A binder for this site on the penicillinase repressor of Acidobacteriota must cover a stretch of greasy helical surface while accommodating the charged side chains and exposed backbone around it. Burying hydrocarbon generally pays, but burying a polar group costs energy unless it finds a partner.

Target sequence: MVDRFLGYTSFPVTRPLPPLTLGDLEMEVLEQLWRLGSGDVRAVHAAQNKGRDNHPNTVQSALERLFRKGLLDREKQGHAYIYTPRMTREELAARLIDDTLQRVKGPEPLPMLAAFVDLAMGQDPAVLDELELLLKARRAEQRGR

Starting binder: RRRSSFKILELLLAFLEELAEEIPKGDDPERRENQKITLQNLKQIMRLFRNEEAAEEEEEEEQ

Co-folded model of the target and the binder:
């Protein structure tokens, strides 16, 4: 928002996002919130998976960690916070994949891409047709600039 | 009728898992920590796709 008013390109003005890691309880809480749409500690605790026998305070701590990681918004209603996911499953998956790529010690991008293509061909040769369609669509978007 | 994005993403995850499972050379705490974080993130990505795949299969059967 501020960048558009000042005429700058998309340049980070606030703090950059930290590297993202998620524990098992944090993932369970996020999945429950995606199903619920939003919820407080009680709603998330009641919805937790079978086999977890934890105190609501443990769920509260997970909600607070997710909020501090920028994955939830919250709004105070009375004496409780209502938490809402800030991103979809697909967006979180993309964030985690990006972080993983930054952490693996790999070759330059082209050799790494070639290795991925070789793996994909070994599993399902039709994947090359899918990749070609995606590239064609993406290049058409670039031309439409 | 499978979604191409799920198929490509499954193959990407298998590729990243192979890369992440390489044992770091030497006893470098920073590399071991990066390996732990990487494997944990891959676990959570697979979890996200497993749940998404189940939801799509249920929708297809209703149609």
């Amino acid at each position: 928002m501020v960048d558009r008013f000042l005429g700058y390109t998309s340049f980070p003005v606030t703090r950059p996002l930290p590297p993202l890691t998620l524990g098992d309880l944090e993932m369970e809480v996020l999945e429950q919130l995606w199903r619920l749409g939003s919820g407080d500690v009680r709603a998330v605790h009641a919805a937790q998976n079978k086999g977890r026998d934890n105190h609501p305070n443990t769920v509260q701590s997970a909600l607070e960690r997710l909020f501090r990681k920028g994955l939830l918004d919250r709004e105070k209603q009375g004496h409780a916070y209502i938490y809402t996911p800030r991103m979809t499953r697909e967006e979180l998956a993309a964030r985690l994949i990006d972080d993983t790529l930054q952490r693996v010690k790999g070759p330059e991008p082209l050799p790494m891409l070639a290795a991925f293509v070789d793996l994909a061909m070994g599993q399902d040769p039709a994947v090359l047709d899918e990749l070609e369609l995606l590239l064609k669509a993406r290049r058409a978007e670039q031309r439409g600039r | 009728r499978r979604r191409s994005s799920f198929k490509i993403l499954e193959l990407l995850l298998a590729f990243l898992e192979e890369l992440a499972e390489e044992i770091p050379k030497g006893d470098d705490p920073e590399r071991r920590e990066n390996q732990k974080i990487t494997l944990q993130n891959l676990k959570q990505i697979m979890r996200l796709f497993r749940n998404e795949e189940a939801a799509e299969e249920e929708e297809e059967e209703e149609q």

All structures and binding effects here come from calculation, not experiment. The 63-residue minibinder meets the target with two helices. Each step mutates the incumbent, the best binder so far, which stays in place unless a variant improves on it.

What does F15->L + L42->F do? Predicted affinity falls. In helix 1, binder F15 lies against target M112, A115, F116 and L119; in helix 2, L42 touches target T100. The variant cannot be placed reliably, so an underfilled patch at 15 and crowding at 42 are only possibilities.

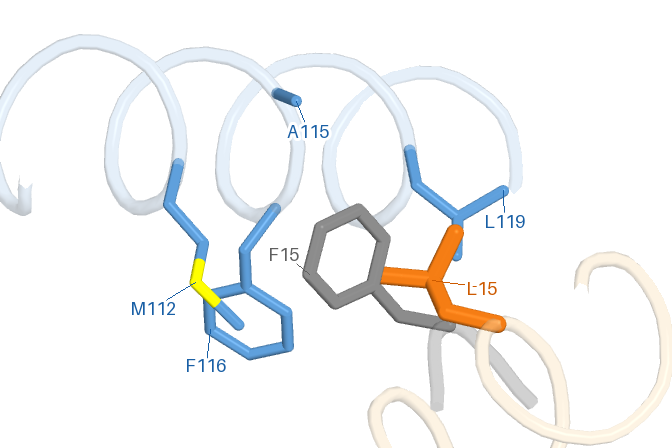
F15->L, overlaid on the incumbent's pose, with the old side chain gray, the new one orange, and target M112, A115, F116 and L119 blue. Here and below, any dashes link polar atoms that lie close in one sampled model; some don't hold up in repeat predictions, and the text doesn't count them.

How does I8->Y + K43->Y fare? The calculation disfavors it. The tyrosines replace a nonpolar contact with target L131 and a salt bridge to target D24. Added bulk or lost charge could be responsible, but the new contacts are uncertain.

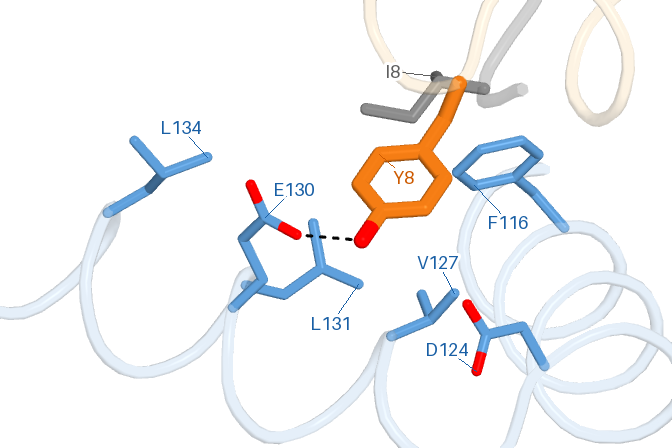
I8->Y near target V127, E130 and L131.

What follows from L19->F + E52->R? Predicted affinity is essentially unchanged. Binder R52 turns a like-charge encounter with target E90 into a salt bridge, while F19 keeps target V104 but loses M112. A gain and a loss may cancel, or both may be unimportant.

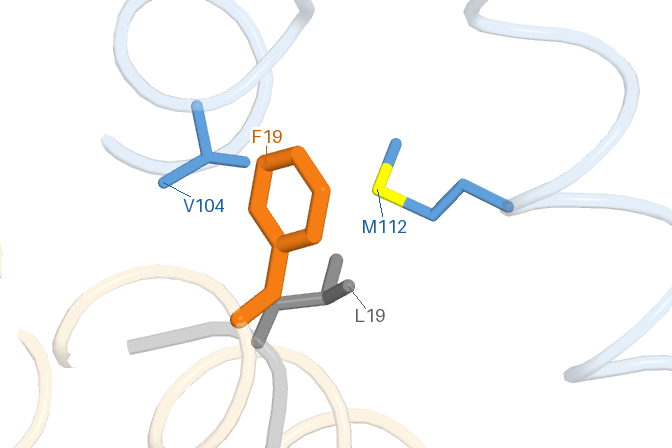
L19->F beside target V104 and M112.

How about T38->A + F49->V? The pair is computed to be favorable and enters the incumbent. Both helix 2 side chains shrink. Position 38 only grazes target T100, R103 and V104 before and after, and position 49 gives up its contact with target A93. These contacts do not explain the gain.

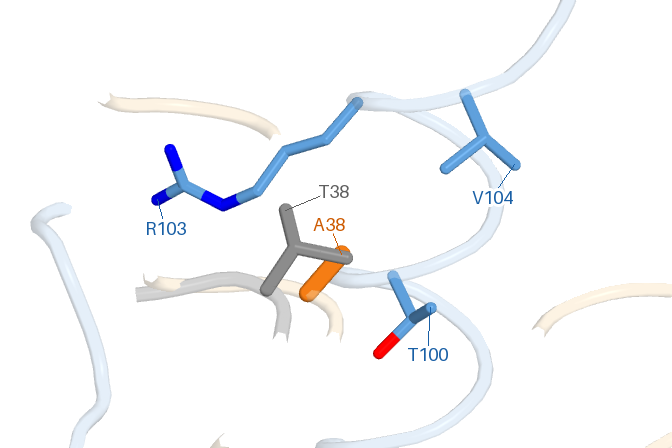
T38->A near target T100, R103 and V104.

What happens with L11->H + N34->L + N51->R? Predicted affinity falls sharply, and no dependable bound structure emerges. Binder L11 sits among target F116, A120, Q123 and V127, a largely nonpolar setting that may suit histidine poorly. The other mutations replace hydrogen-bond partners of target R103 and E31, so the blame cannot be assigned.

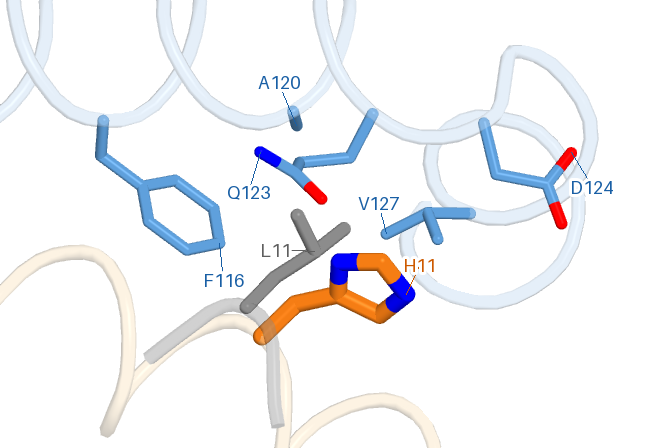
L11->H among target F116, A120, Q123 and V127.

Where does F15->W + K43->G + E52->K lead? The calculation finds little difference. Binder W15 reaches target L101 in place of A115, and K52 pairs with target E90. Against that, G43 forfeits the salt bridge to target D24, and binder Q40 loses its hydrogen bond to the target backbone. The exchanges plausibly offset one another.

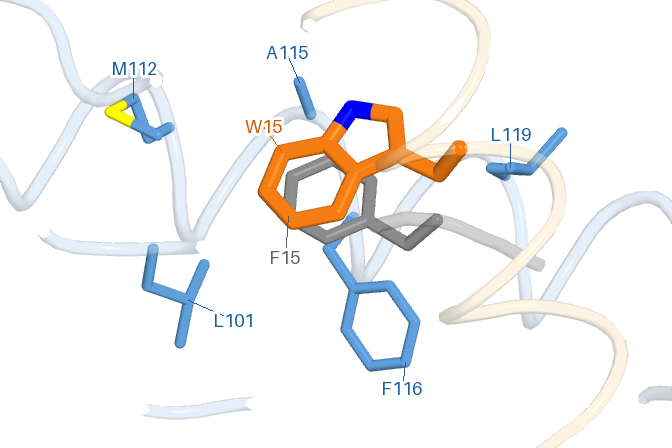
F15->W with target L101, M112, A115, F116 and L119.

What is the effect of L11->N + V49->S? It is strongly disfavored by the calculation, which yields no trustworthy placement. Since binder V49 has no steady target contact, the likelier cause is the polar amide replacing leucine beside target F116 and V127.

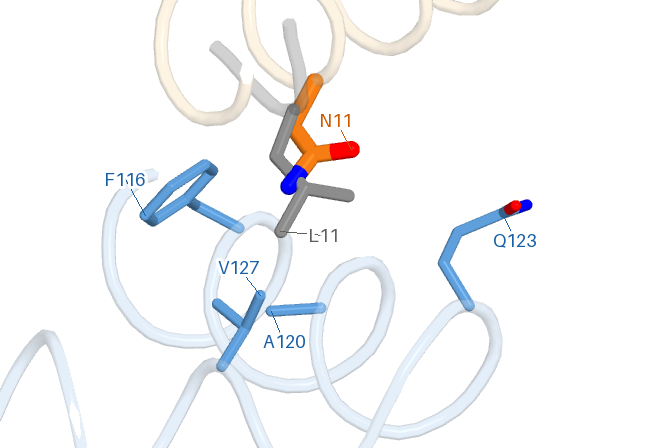
L11->N, superimposed on the incumbent's pose, with target F116, A120, Q123 and V127.

How does L13->A + L16->F + I37->A compare? It is computed to be unfavorable. Binder F16 adds target V104 and M112 to its existing partners, T100 and L101, but A13 loses target I97 and A37 loses target T21. Wider contact at one position apparently fails to repay the trimming, or the ring itself fits poorly.

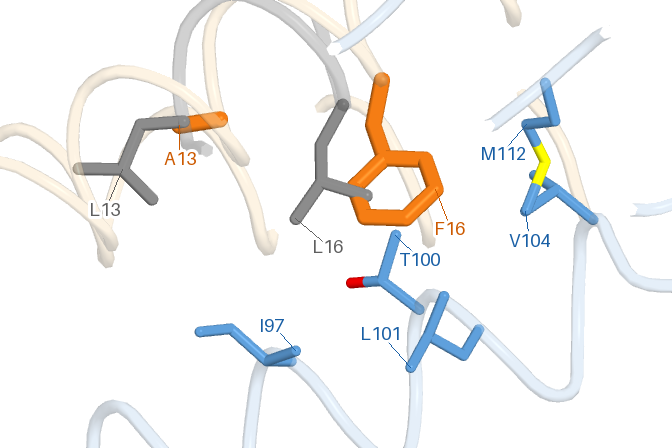
L16->F + L13->A facing target I97, T100, L101, V104 and M112.

What comes of S5->V + N41->E? Predicted affinity falls steeply. Binder S5 touches target V2, while N41 rests on target L96 and hydrogen-bonds to D99. Glutamate would bring a negative charge beside that aspartate, suggesting repulsion, though there is no reliable structure to check.

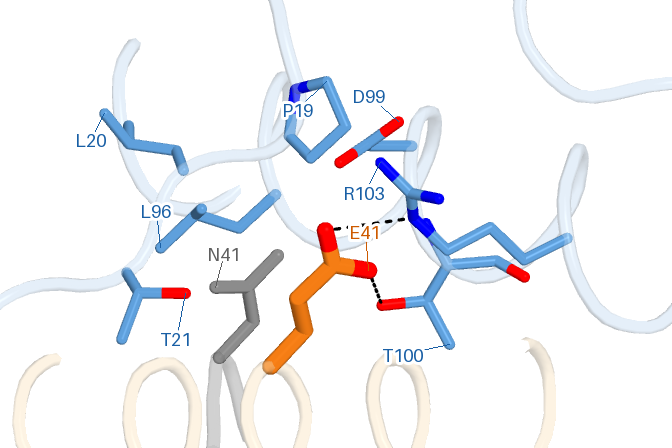
N41->E near target L96, D99, T100 and R103.

What does N34->D + Q44->N + N51->A bring? The calculation favors it, and all three mutations carry forward. Binder D34 turns a hydrogen bond with target R103 into a salt bridge. The shorter N44 keeps target M27 and the backbone hydrogen bond to L22 but releases D24, and A51 loses the bond to target E31. Binder N41 also gains a hydrogen bond to target T100. The new charge pair is a plausible contributor, although this step does not isolate it.

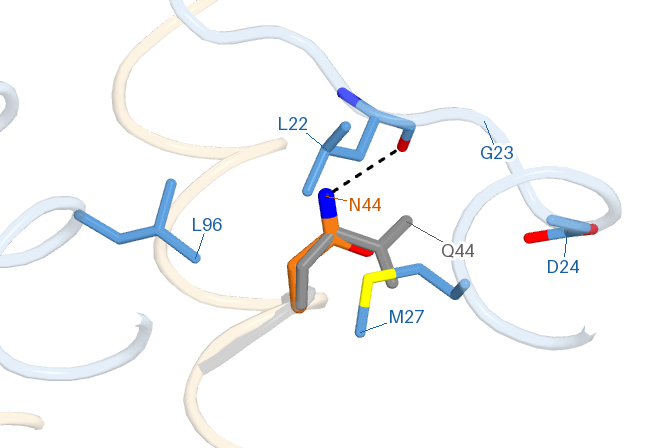
Q44->N beside target L22, D24 and M27.

How does the design respond to F15->I + I23->M + I45->M? The result is computed to be highly unfavorable. Binder I15 retains target F116 and L119 but no longer reaches M112 or A115. The methionines keep their predecessors' target partners, V104 for position 23 and L96 and I97 for position 45. Losing the ring may matter, as may the cost of immobilizing flexible methionines.

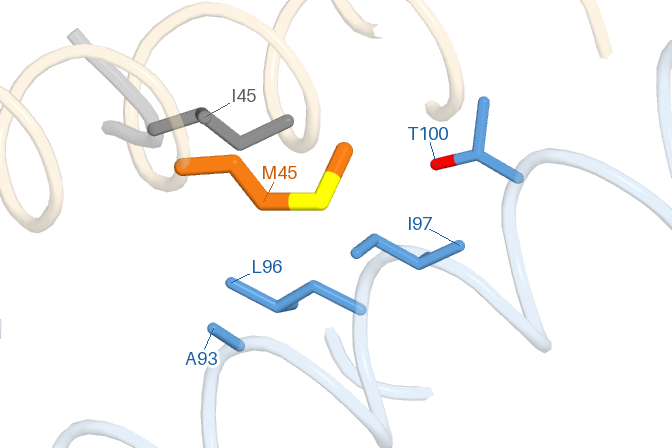
I45->M against target A93, L96, I97 and T100.

What about L11->F + A14->E? Predicted affinity holds roughly level. Binder F11 keeps target A120 and Q123 and trades V127 for F116 and L119, while E14 merely brushes target Q123. Position 11 seems to tolerate a different hydrophobic shape.

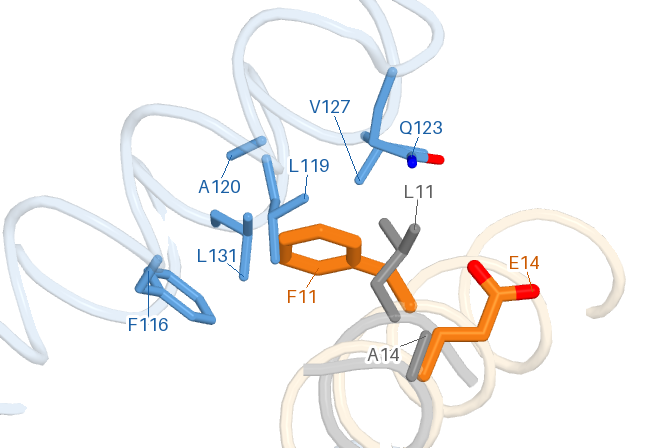
L11->F + A14->E near target F116, L119, A120, Q123 and V127.

What results from L12->N + E30->P? The calculation heavily disfavors the pair and leaves the binding geometry unresolved. Asparagine replaces a leucine that lies against target I97 and F116. Binder E30 has no lasting target contact, but proline there could disturb helix 2.

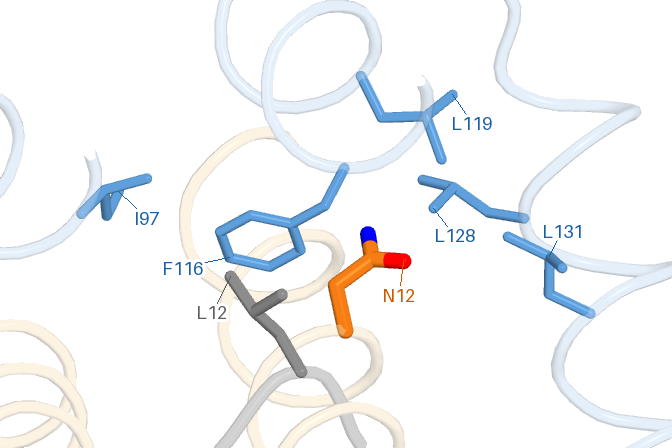
L12->N among target I97, F116, L119, L128 and L131.

How does I8->L + D34->L + N44->D turn out? Predicted affinity drops a long way, with no credible pose. Position 8 changes shape beside target E130 and L131, and L34 cannot form a salt bridge with target R103. Binder D44 loses the amide that bonds to the backbone of target L22 and may also repel target D24.

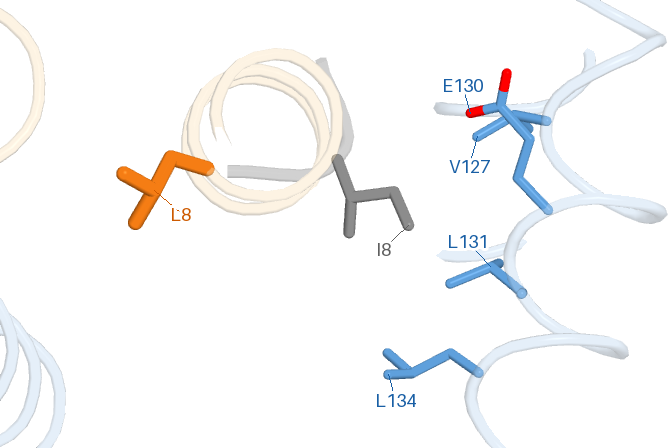
I8->L, laid over the incumbent's pose, with target V127, E130, L131 and L134.

What does A14->M + I45->M change? It is computed to be very unfavorable. Binder M14 finds no steady partner, while M45 adds target A93 to L96 and I97. Elsewhere, binder L16 and N41 lose target T100, and L48 loses target R89. Methionine at 45 may unsettle its neighbors: it features in two large predicted losses, though never alone.

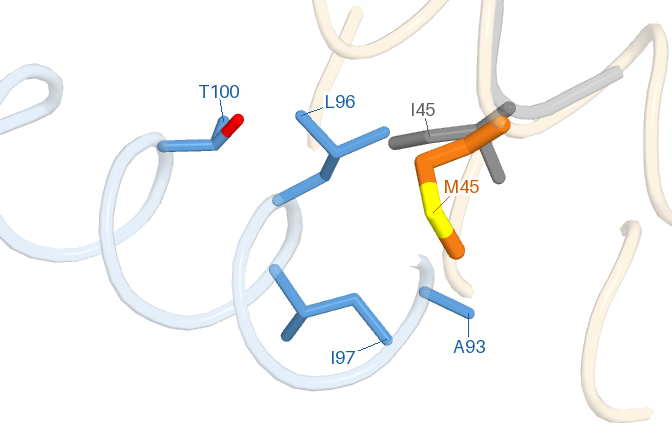
I45->M beside target A93, L96, I97 and T100.

Where does E30->W + A38->M leave the design? Predicted affinity falls markedly. Binder W30 makes no stable target contact. M38 now presses against target T100, R103 and V104, but binder I23 loses V104 and D34 loses its packing against R103. The longer side chain may be displacing useful neighbors.

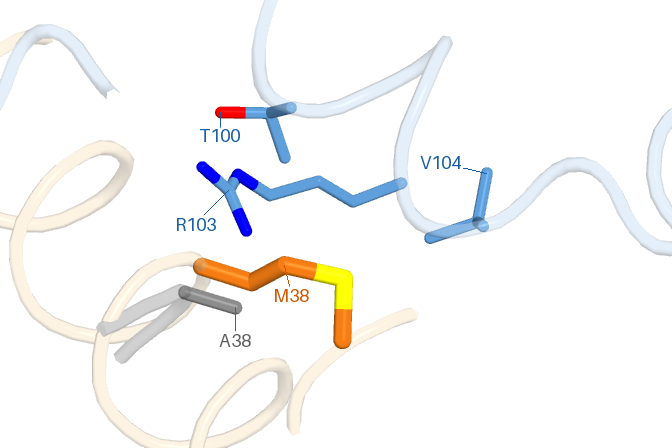
A38->M facing target T100, R103 and V104.

How is E18->R + N41->H judged? Predicted affinity rises, making this the incumbent. Binder R18 only skims target A115 and L119. H41 keeps the hydrogen bond to target D99, loses the one to T100, and lays its ring against L96 and D99. Binder R31 also gains a bond to the backbone of target R103. Histidine's combination of packing and hydrogen bonding may suit this spot, though R18 could contribute.

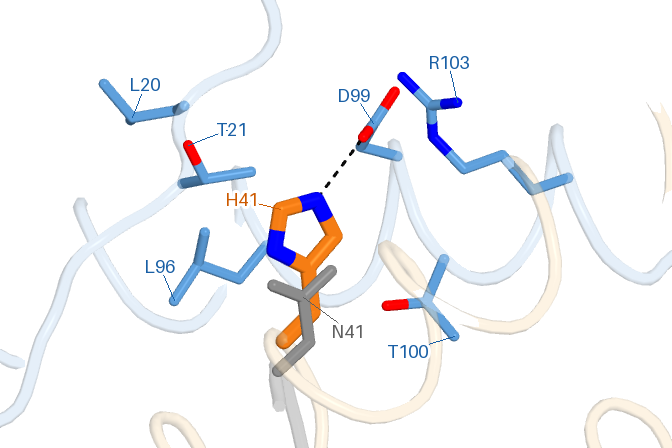
N41->H with target L96, D99, T100 and R103.

What is the outcome of K7->Q + I45->L + E52->M? The set is favored by the calculation and is kept. Binder Q7 still touches target V127, L45 adds target A93 to L96 and I97, and M52 lies along target R89 and E90, removing a like-charge pairing. Binder R47 gains contact with target E28. Earlier variants reach A93 or relieve the repulsion without a net gain, so side-chain shape may matter here.

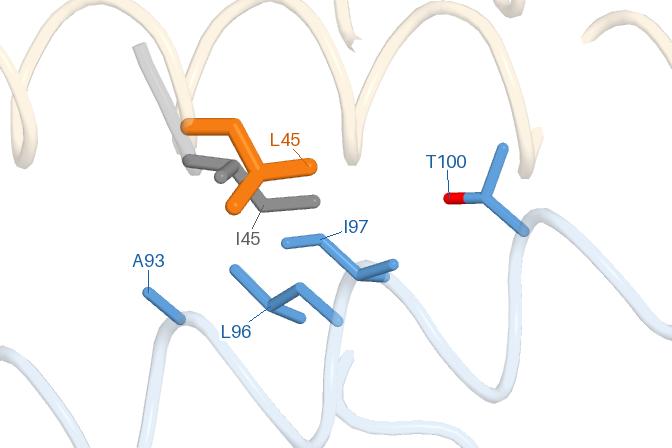
I45->L against target A93, L96, I97 and T100.

This incumbent is the best design overall, with a confidently modelled interface and predicted affinity far above the start. It carries K7->Q + E18->R + N34->D + T38->A + N41->H + Q44->N + I45->L + F49->V + N51->A + E52->M.

Final binder: RRRSSFQILELLLAFLERLAEEIPKGDDPERREDQKIALQHLKNLMRLVRAMEAAEEEEEEEQ

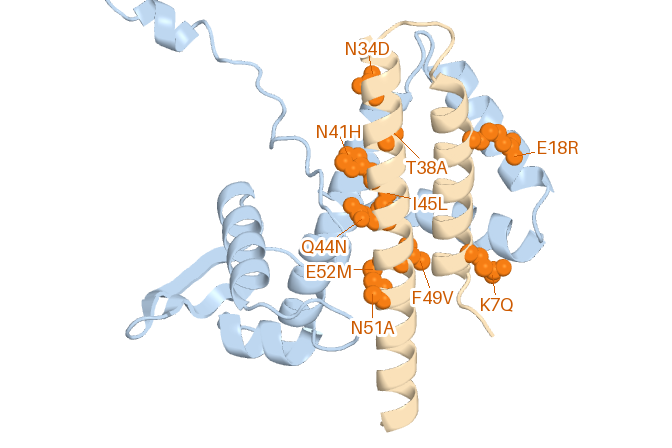
The whole final complex, with the target pale blue, the binder pale orange and the mutated side chains as orange spheres.

The predictions favor a hydrophobic helix 1 face, with binder I8, L11, L12, F15, L16 and L19 covering the target around L101, V104, M112, F116 and L131. On helix 2, they favor leucines at 45 and 48 over target A93, a small residue at 38, and methionine at 52. The preferred polar groups have specific partners: an acid at 34 for target R103, histidine at 41 for target D99, lysine at 43 for target D24, and a neutral amide at 44 for the backbone of target L22.

Because the mutations come in groups, each preference is an inference. With that caution, the predictions argue against polar residues at 11 or 12, an aliphatic replacement for the ring at 15, leucine at 34, acids at 41 or 44, and methionine at 38 or 45.